# Substitutions in a Minibinder against a DUF192 Domain-Containing Protein from Nitrosomonas

The target is a DUF192 domain-containing protein from Nitrosomonas, and the binder is a small helical protein.

Target sequence: MELDIQGHIITAELAETASARTTGLMHRTHLPEDVGMFFIFPVAGIHCMWMQNILIPLSVAFLDESRKIINLARMQPETLTPHCSTSAAKYALEMNINWFDERKIKAGDKVVTIPAKADRQ

Starting binder, the first baseline: SKEEILEDAVEDMFGGRNLFPGSVEKQVKLILSQVEAAMEQLGVTKEEVKEQMKLNMEEIIENHAKLYSEEFVEFLKKVFKKVLEELSK

In silico complex, binder last:
């Protein structure tokens, strides 16, 4: 799926099943610059992530139900430290570790889903 | 369906990204807050959550045993048991 964050377009793999969310980006040795993973949780709530079996450095943005960034965390590969949303999150977006900082994306910014080819509705 | 979402939520609570090593007490507290959110948003009861946990238990344990140490699998079992106990009060 394609997302727009402050005019920056990314392509995200979708993780919307328990299996897909658990696997995440495990075992990946490379992630292209503007490619990430968009997580859809079944219930909005405090959600945590850790980096077991994840080999590349990532950043996560936790998003509320309106897809506004709640908080961000930088996550080092294979570390045991949990990284959690600070309030109820419905989504998360994982990108390469410096992606958000390099673009000055911060808490409060919105992640906009780009419809595939919506002519009109 | 509500049933499919509950199954997914229970898998997520005990899944590889949400279950992390450390304090059993802290992990149980986190999961119980997620159970409360699921009950409110899905309109399910504590009993329905408990039943779903029991249905998922063997697969969750087996999947963790393939990926993690025996010590971490024992941590998972302690967390599972304690959450069930708290939901039975």
């Amino acid at each position: 799926m394609e997302l727009d964050i402050q005019g920056h377009i990314i392509t995200a793999e979708l993780a919307e099943t328990a299996s897909a969310r658990t696997t995440g980006l495990m075992h990946r040795t490379h992630l292209p610059e503007d490619v990430g993973m968009f997580f859809i949780f079944p219930v909005a709530g405090i959600h945590c992530m850790w980096m077991q079996n994840i080999l590349i450095p990532l950043s996560v943005a936790f998003l509320d139900e309106s897809r506004k960034i709640i908080n961000l965390a930088r996550m080092q590969p294979e570390t045991l430290t949990p990284h959690c949303s600070t309030s109820a999150a419905k989504y998360a977006l994982e990108m390469n570790i410096n992606w958000f900082d390099e673009r000055k994306i911060k808490a409060g910014d919105k992640v906009v889903t780009i419809p595939a080819k919506a002519d009109r509705q | 369906s509500k049933e499919e979402i509950l199954e997914d939520a229970v898998e997520d609570m005990f899944g590889g990204r949400n279950l992390f090593p450390g304090s059993v007490e802290k992990q149980v507290k986190l999961i119980l807050s997620q159970v409360e959110a699921a009950m409110e948003q899905l309109g399910v009861t504590k009993e329905e959550v408990k039943e779903q946990m029991k249905l998922n238990m063997e697969e969750i344990i087996e999947n963790h045993a393939k990926l993690y140490s025996e010590e971490f699998v024992e941590f998972l079992k302690k967390v599972f048991k304690k959450v069930l106990e708290e939901l039975s009060k």

Every gain, loss or unchanged result described here, like every structure, is a computational estimate and not a measurement.

## Candidate 1: D12Y

If D12Y is introduced into the binder, binding to the target is predicted to weaken. Asp12 sits in the binder's first helix, where it forms a salt bridge with the target's Arg21 and lies against Arg21 and Pro42. Tyr12 covers more of the target, reaching Phe41, Pro42 and His47 and hydrogen-bonding to His47, but the salt bridge is gone. Binder Ile5 also loses its contact with Pro42. A likely reason for the predicted loss is that a neutral ring cannot replace a negative charge beside an arginine. The starting design remains the baseline.

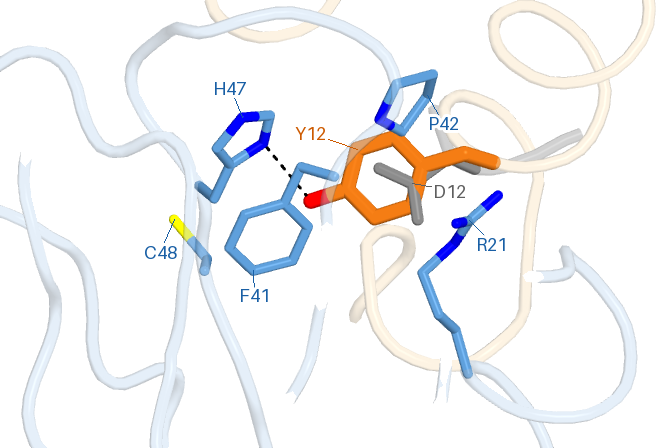
Close-up of D12Y with target residues Arg21, Phe41, Pro42, His47 and Cys48; the old side chain is gray, the new one orange and the target's residues blue. These views use one predicted model apiece and draw its polar contacts as dashes; only those that persist from model to model count as bonds in the text.

## Candidate 2: D8Q, R17K, L19V and A37L

The way I see it, the combination of D8Q, R17K, L19V and A37L is a predicted loss for binding. In the baseline, Asp8 of helix 1 forms a salt bridge with the target's Arg21, hydrogen-bonds to the backbone of Ala18 and rests on Pro42. Gln8 keeps the bond to Ala18 but loses the other two contacts, touching Thr17 instead. In the following loop, Arg17 bonds to the backbone of the target's Trp50 and forms a salt bridge with Glu94; Lys17 does neither, and lies against Phe39 and Met49. Val19 loses the hydrogen bond that Leu19 makes to Trp50 through its own backbone. Leu37, in helix 2, makes only marginal contact, much as Ala37 did. The missing salt bridges may explain the result, but the substitutions arrive together and none can be singled out. None is carried forward.

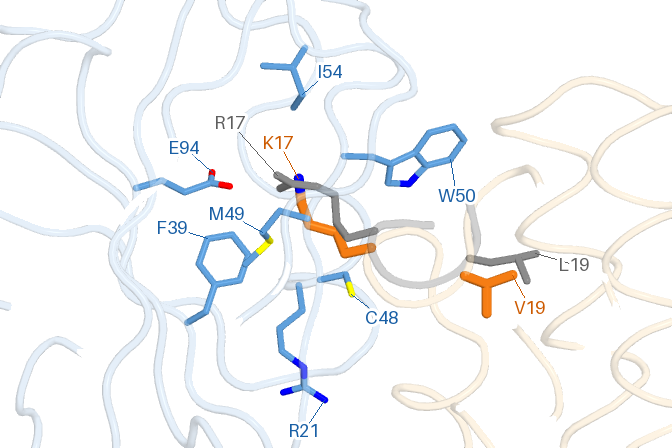
Close-up of R17K and L19V with target residues Arg21, Phe39, Cys48, Met49, Trp50, Ile54 and Glu94.

## Candidate 3: D8E, A9G, R17E and F72I

Logged D8E, A9G, R17E and F72I. Predicted affinity for the target: greatly worsened. The model does not place this candidate on the target with any confidence, so its new contacts cannot be read. What is at stake is clear from the baseline: Asp8 and Arg17 make their salt bridges with target Arg21 and Glu94, Ala9 lies against Pro42, and Phe72 in helix 4 lies against Trp50. R17E puts a negative charge where a positive one faced Glu94, which may contribute, though the shared result cannot be divided among the four. The baseline is unchanged.

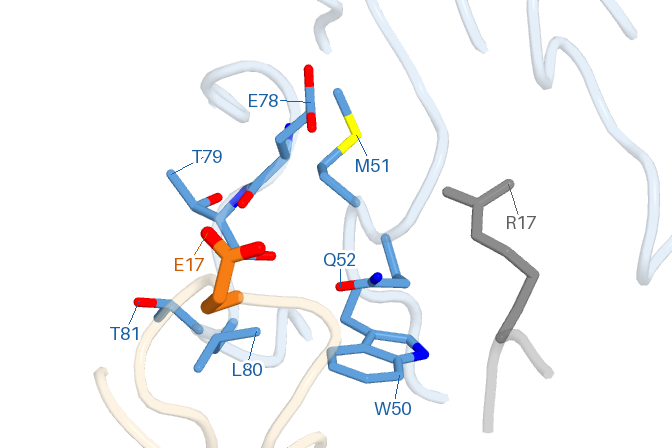
Close-up of R17E, laid onto the earlier design's pose, with target residues Trp50, Met51, Gln52, Glu78, Thr79, Leu80 and Thr81.

## Candidate 4: L19V

If L19V is introduced into the binder, binding to the target is predicted to stay about the same. Leu19 lies in the loop between helices 1 and 2, where its backbone hydrogen-bonds to the target's Trp50. With Val19 that bond is no longer seen, and little more than a glancing contact remains. Both side chains are aliphatic and differ modestly in size, which may be why the change costs so little. The baseline keeps Leu19.

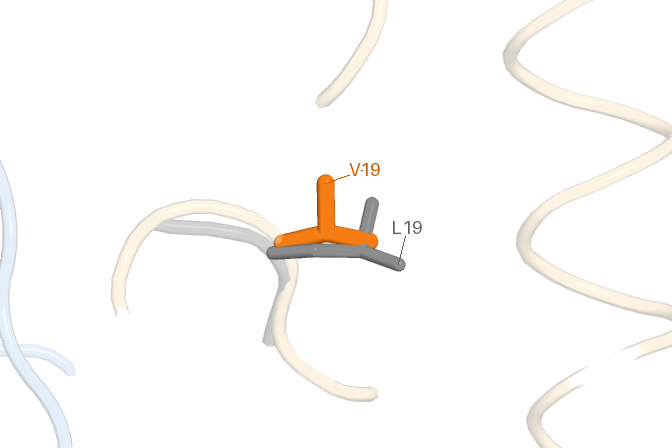
Close-up of L19V, with no target residue close enough to be drawn.

## Candidate 5: D8N

The way I see it, D8N is a predicted loss for binding. This substitution tests the charge at position 8 almost in isolation, since asparagine is nearly the same size as aspartate but neutral. Asn8 still hydrogen-bonds to the backbone of the target's Ala18, still touches Pro42, and still reaches Arg21, now through a hydrogen bond in place of a salt bridge. The lost negative charge opposite Arg21 is the most plausible cause. Asp8 stays in the baseline.

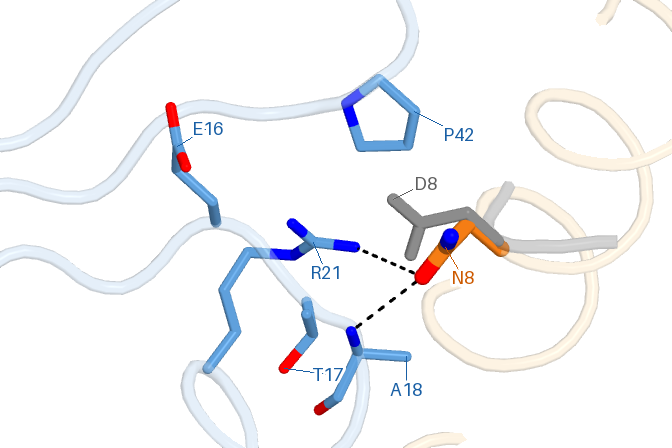
Close-up of D8N with target residues Glu16, Thr17, Ala18, Arg21 and Pro42.

## Candidate 6: Y68N

Logged Y68N. Predicted affinity for the target: greatly worsened. Tyr68 sits in the loop before helix 4 and lies against the target's Gln52. With Asn68 the model no longer finds a binding arrangement it trusts, so no replacement contacts can be described. Asparagine is smaller and lacks the aromatic ring, and losing that surface is a reasonable explanation, although a single contact with Gln52 hardly accounts for so large an effect. The baseline retains Tyr68.

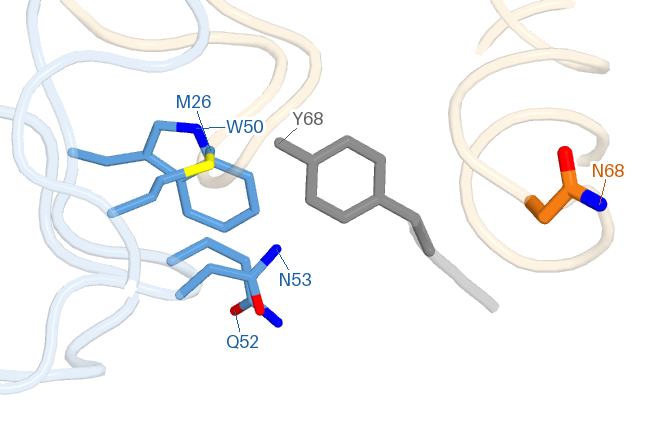
Close-up of Y68N, laid onto the earlier design's pose, with target residues Met26, Trp50, Gln52 and Asn53.

## Candidate 7: R17E

If R17E is introduced into the binder, binding to the target is predicted to weaken. Here the charge reversal from the third candidate stands alone. Arg17 had touched the target's Thr22 and Met49, bonded to the backbone of Trp50 and paired with Glu94. Glu17 turns to other partners: it lies against Arg21 and hydrogen-bonds to both the side chain and the backbone of Thr22. Binder Ile5 again loses Pro42. The new bonds do not appear to compensate, probably because a negative side chain cannot pair with Glu94. Arg17 is kept.

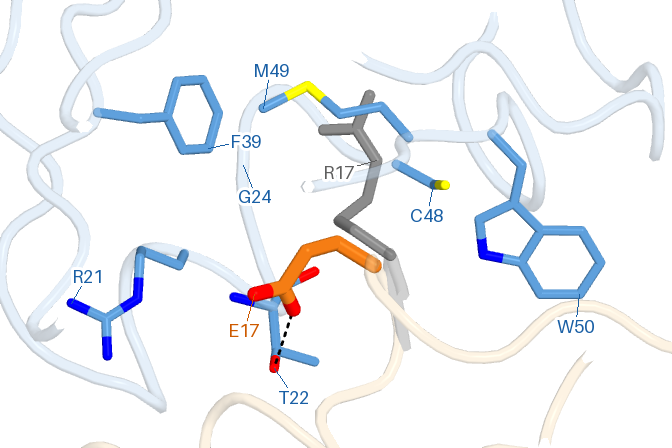
Close-up of R17E with target residues Arg21, Thr22, Gly24, Phe39, Cys48, Met49 and Trp50.

## Candidate 8: A9R, E11D, F20W and A38F

The way I see it, the combination of A9R, E11D, F20W and A38F is a large predicted loss for binding. In the baseline, Ala9 lies against the target's Pro42, Glu11 against Ala18, Phe20 against Cys48, Trp50 and Pro82, and Ala38 against Val43. No dependable placement emerges for the new side chains. A9R and A38F each put a much larger group where a small alanine met the target, so crowding is possible, but nothing here separates the four effects. The baseline does not change.

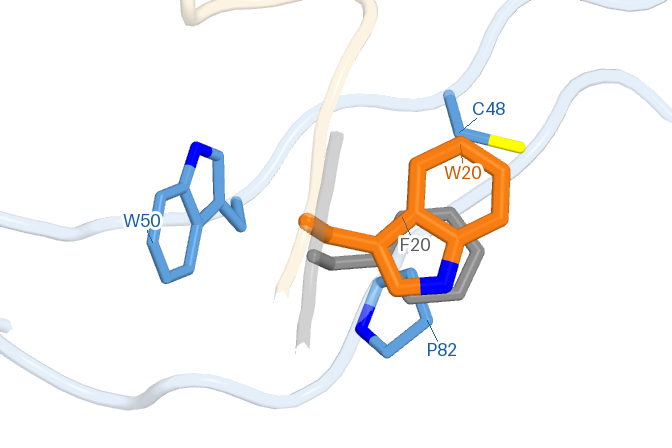
Close-up of F20W with target residues Cys48, Trp50 and Pro82.

## Candidate 9: R17H, A38L, Q41M and F72K

Logged R17H, A38L, Q41M and F72K. Predicted affinity for the target: greatly worsened. Beyond the roles already described for Arg17, Ala38 and Phe72, this set removes Gln41, a helix 2 residue that lies against the target's Val43 and Ala44 and hydrogen-bonds to the backbone of Ala44. Methionine cannot make that side-chain bond in the same way, and lysine replaces an aromatic ring next to Trp50. Either could matter, but the modelled complex is too uncertain to show which does. All four original residues stay.

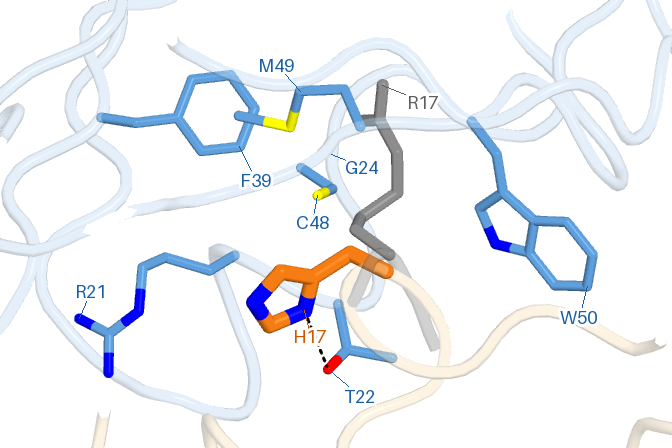
Close-up of R17H with target residues Arg21, Thr22, Gly24, Phe39, Cys48, Met49 and Trp50.

## Candidate 10: Q34N

If Q34N is introduced into the binder, binding to the target is predicted to improve. Gln34, in helix 2, hydrogen-bonds to the backbone of the target's Ile46, and the shorter Asn34 makes the same bond. The differences lie elsewhere: binder Asn18 gains hydrogen bonds to the side chain of His47 and the backbone of Cys48, while Ile5 loses Pro42 and Leu30 loses Cys48. The new polar contacts at Asn18 may help, but position 34 itself offers no direct explanation. Q34N is carried forward, and the design containing it is the new baseline.

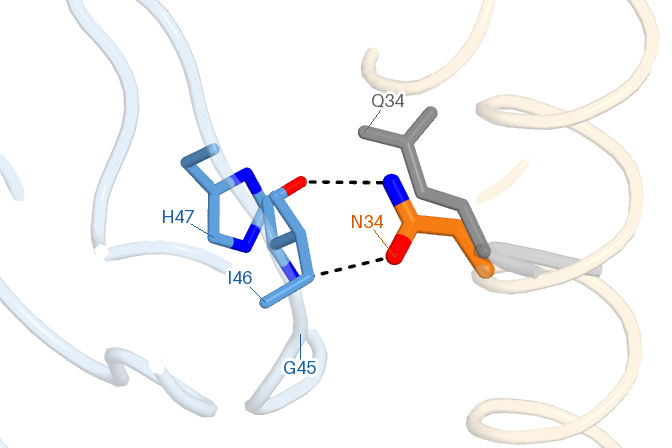
Close-up of Q34N with target residues Gly45, Ile46 and His47.

## Candidate 11: D12Q

The way I see it, D12Q is a predicted gain for binding. Gln12 gives up Asp12's salt bridge with the target's Arg21 but hydrogen-bonds to the same residue, and its contacts extend from Arg21 and Pro42 to Phe41 and His47. Binder Ile5 regains Pro42, and Gln41 regains Val43. Glutamine is longer than aspartate and still polar, so it can plausibly serve Arg21 while covering more of the neighbouring surface; Tyr12 covered that surface without bonding to Arg21. D12Q joins Q34N in the baseline.

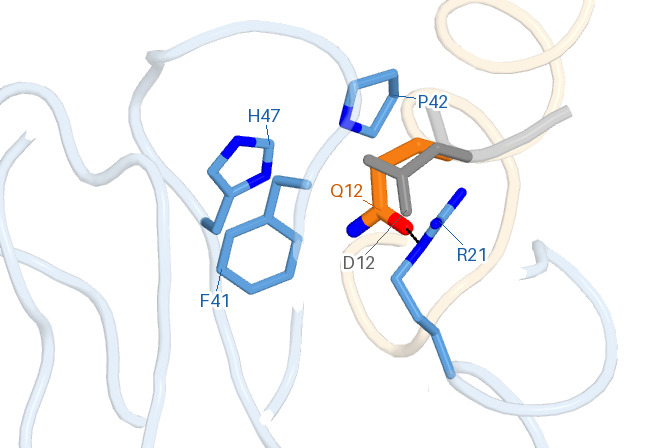
Close-up of D12Q with target residues Arg21, Phe41, Pro42 and His47.

## Candidate 12: G16F

Logged G16F. Predicted affinity for the target: greatly worsened. Gly16 lies in the loop after helix 1 and makes only slight contact with the target's Thr22. Phe16 gains a good deal on paper, lying against Met26, Trp50 and Gln52, with a hydrogen bond from its backbone to Trp50. Its neighbours pay for this: Arg17 loses its bond to the backbone of Trp50, and Pro21 loses Leu80. A bulky ring in place of a glycine probably disturbs the loop around it. The baseline keeps Gly16.

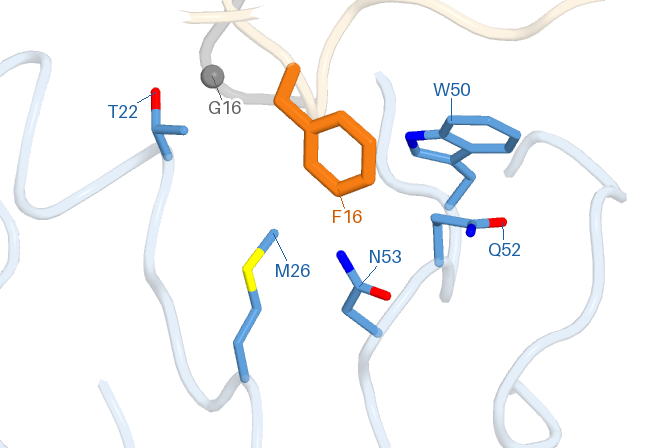
Close-up of G16F, with the old binder laid onto the new pose, and target residues Thr22, Met26, Trp50, Gln52 and Asn53.

## Candidate 13: I5V, D8E, F20L and Y68L

If I5V, D8E, F20L and Y68L are introduced into the binder together, binding to the target is predicted to weaken greatly. Glu8 keeps the salt bridge with the target's Arg21 and the contact with Pro42, and adds a hydrogen bond to the backbone of Ala18. The other positions lose ground. Val5 only grazes Pro42, Leu20 keeps Cys48 and Pro82 but not Trp50, and Leu68 gives up the contacts of Tyr68 with Met26, Trp50 and Gln52. The loss of aromatic surface is a plausible cause, yet the substitutions are not tested separately. None enters the baseline.

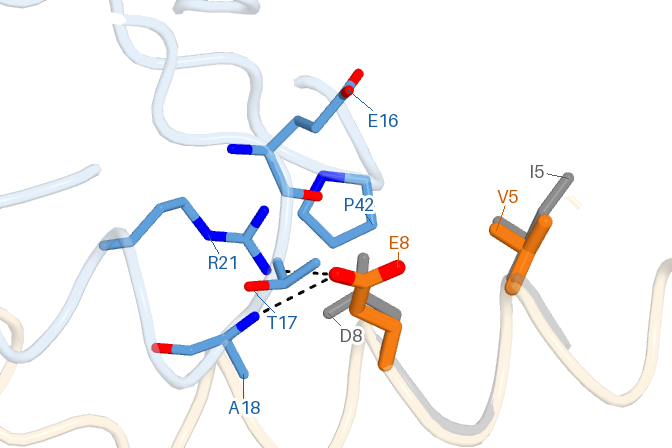
Close-up of D8E and I5V with target residues Glu16, Thr17, Ala18, Arg21 and Pro42.

## Candidate 14: E11Y, G15N, F20A and F72Y

The way I see it, the combination of E11Y, G15N, F20A and F72Y is a predicted gain for binding. Tyr11 lies against the target's Ala18, as Glu11 did. Asn15, in the loop, hydrogen-bonds to Thr22, which Gly15 scarcely met. Ala20 gives up Cys48 but keeps Trp50 and Pro82, and Tyr72 stays against Trp50. Arg17 adds a backbone-to-backbone bond with Trp50 and a contact with Ile54, whereas Gln12 no longer lies against Arg21 and Pro21 loses Leu80. The new polar contact at Asn15 may contribute, but the gain belongs to the set as a whole. All four substitutions are carried forward alongside Q34N and D12Q.

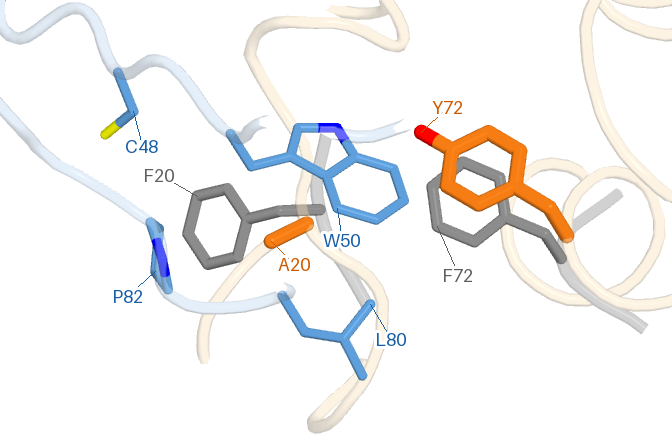
Close-up of F20A and F72Y with target residues Cys48, Trp50, Leu80 and Pro82.

## Candidate 15: Q12N

Logged Q12N. Predicted affinity for the target: worsened. Asn12 keeps the hydrogen bond to the target's Arg21 and adds one to His47, but it touches only Pro42 where Gln12 also lay against Phe41 and His47. Binder Asn18 loses its bond to the backbone of Cys48. The shorter side chain probably covers too little of this surface. Gln12 stays in the baseline.

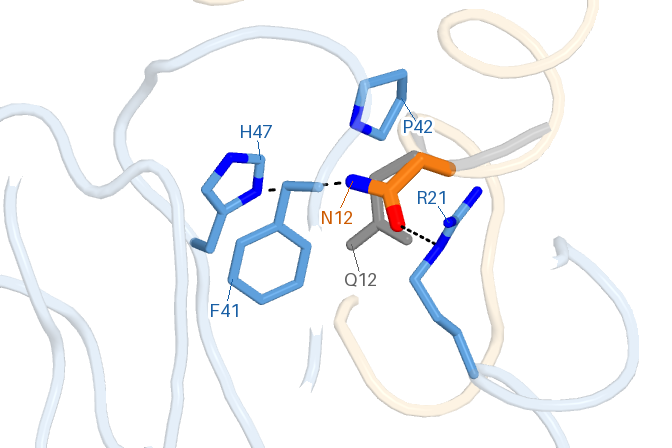
Close-up of Q12N with target residues Arg21, Phe41, Pro42 and His47.

## Candidate 16: L30F

If L30F is introduced into the binder, binding to the target is predicted to stay about the same. Leu30, in helix 2, lies against the target's Ile46; Phe30 does too, and also reaches Cys48. Gln12 gains a hydrogen bond to His47, and Arg17 touches Thr22. These additions bring no clear predicted benefit, and the contacts do not show why. Leu30 remains.

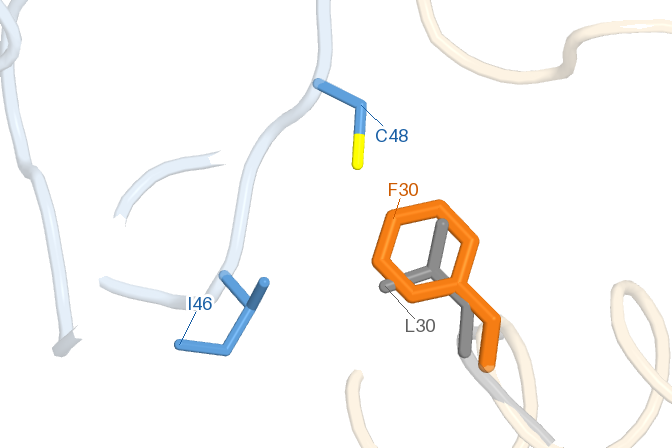
Close-up of L30F with target residues Ile46 and Cys48.

## Candidate 17: D8K, R17D, L67T and Y72V

The way I see it, the combination of D8K, R17D, L67T and Y72V is a large predicted loss for binding. D8K would set a positive charge near the target's Arg21, and R17D a negative one near Glu94, so repulsion at both places is a likely contributor. Y72V removes the ring beside Trp50, and L67T alters a helix 3 residue whose backbone hydrogen-bonds to Asn53. With no reliable modelled complex, the shares cannot be assigned. The baseline stands.

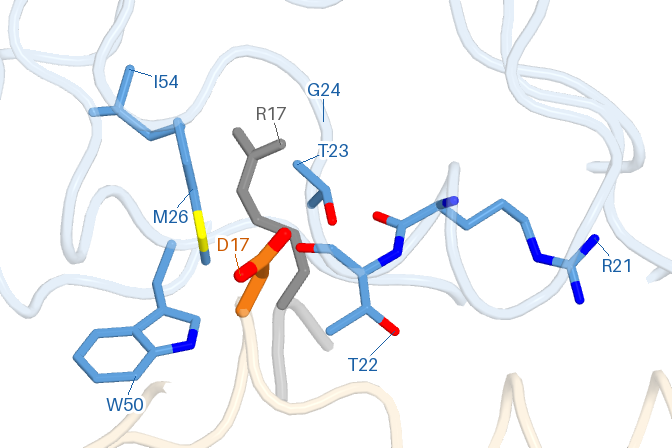
Close-up of R17D, laid onto the earlier design's pose, with target residues Arg21, Thr22, Thr23, Gly24, Met26, Trp50 and Ile54.

## The resulting design

The best design carries E11Y, D12Q, G15N, F20A, Q34N and F72Y, and its predicted binding is far better than that of the starting binder.

Final binder sequence: SKEEILEDAVYQMFNGRNLAPGSVEKQVKLILSNVEAAMEQLGVTKEEVKEQMKLNMEEIIENHAKLYSEEYVEFLKKVFKKVLEELSK

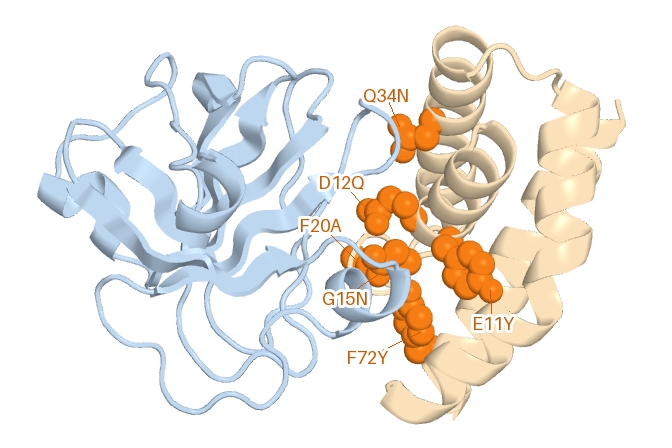
The whole final complex, with the target in pale blue, the binder in pale orange and the side chains that differ from the start as orange spheres.

## What this target wants from a binder

The predictions favor a binder that matches the target's charges. Position 8 needs a negative side chain facing Arg21: neutral asparagine is predicted to be worse, and glutamate keeps the salt bridge but appears only in losing combinations. Position 17 favors arginine, which pairs with Glu94 and bonds to the backbone of Trp50. Glutamate there is unfavorable by itself; lysine, histidine and aspartate appear only in losing sets.

Position 12 favors a side chain that is both polar and long enough to bond to Arg21 while covering Phe41, Pro42 and His47. Glutamine does both, whereas aspartate, asparagine and tyrosine each fall short in one respect. At position 34, asparagine is preferred to glutamine, although both bond to the backbone of Ile46.

Near Trp50 and Gln52, tyrosine at position 68 looks important, since asparagine alone is predicted to be very costly. An aromatic residue at position 72 is probably useful: tyrosine belongs to a winning set, while isoleucine, lysine and valine occur only in losing ones. Position 16 should stay glycine rather than take a bulky ring. Positions 19 and 30 tolerate the conservative changes tried.

The benefits of Tyr11, Asn15 and Ala20 remain shared with Tyr72. Above all, the predictions advise against reversing charge at position 17, and against counting new contacts as gains when they displace established ones.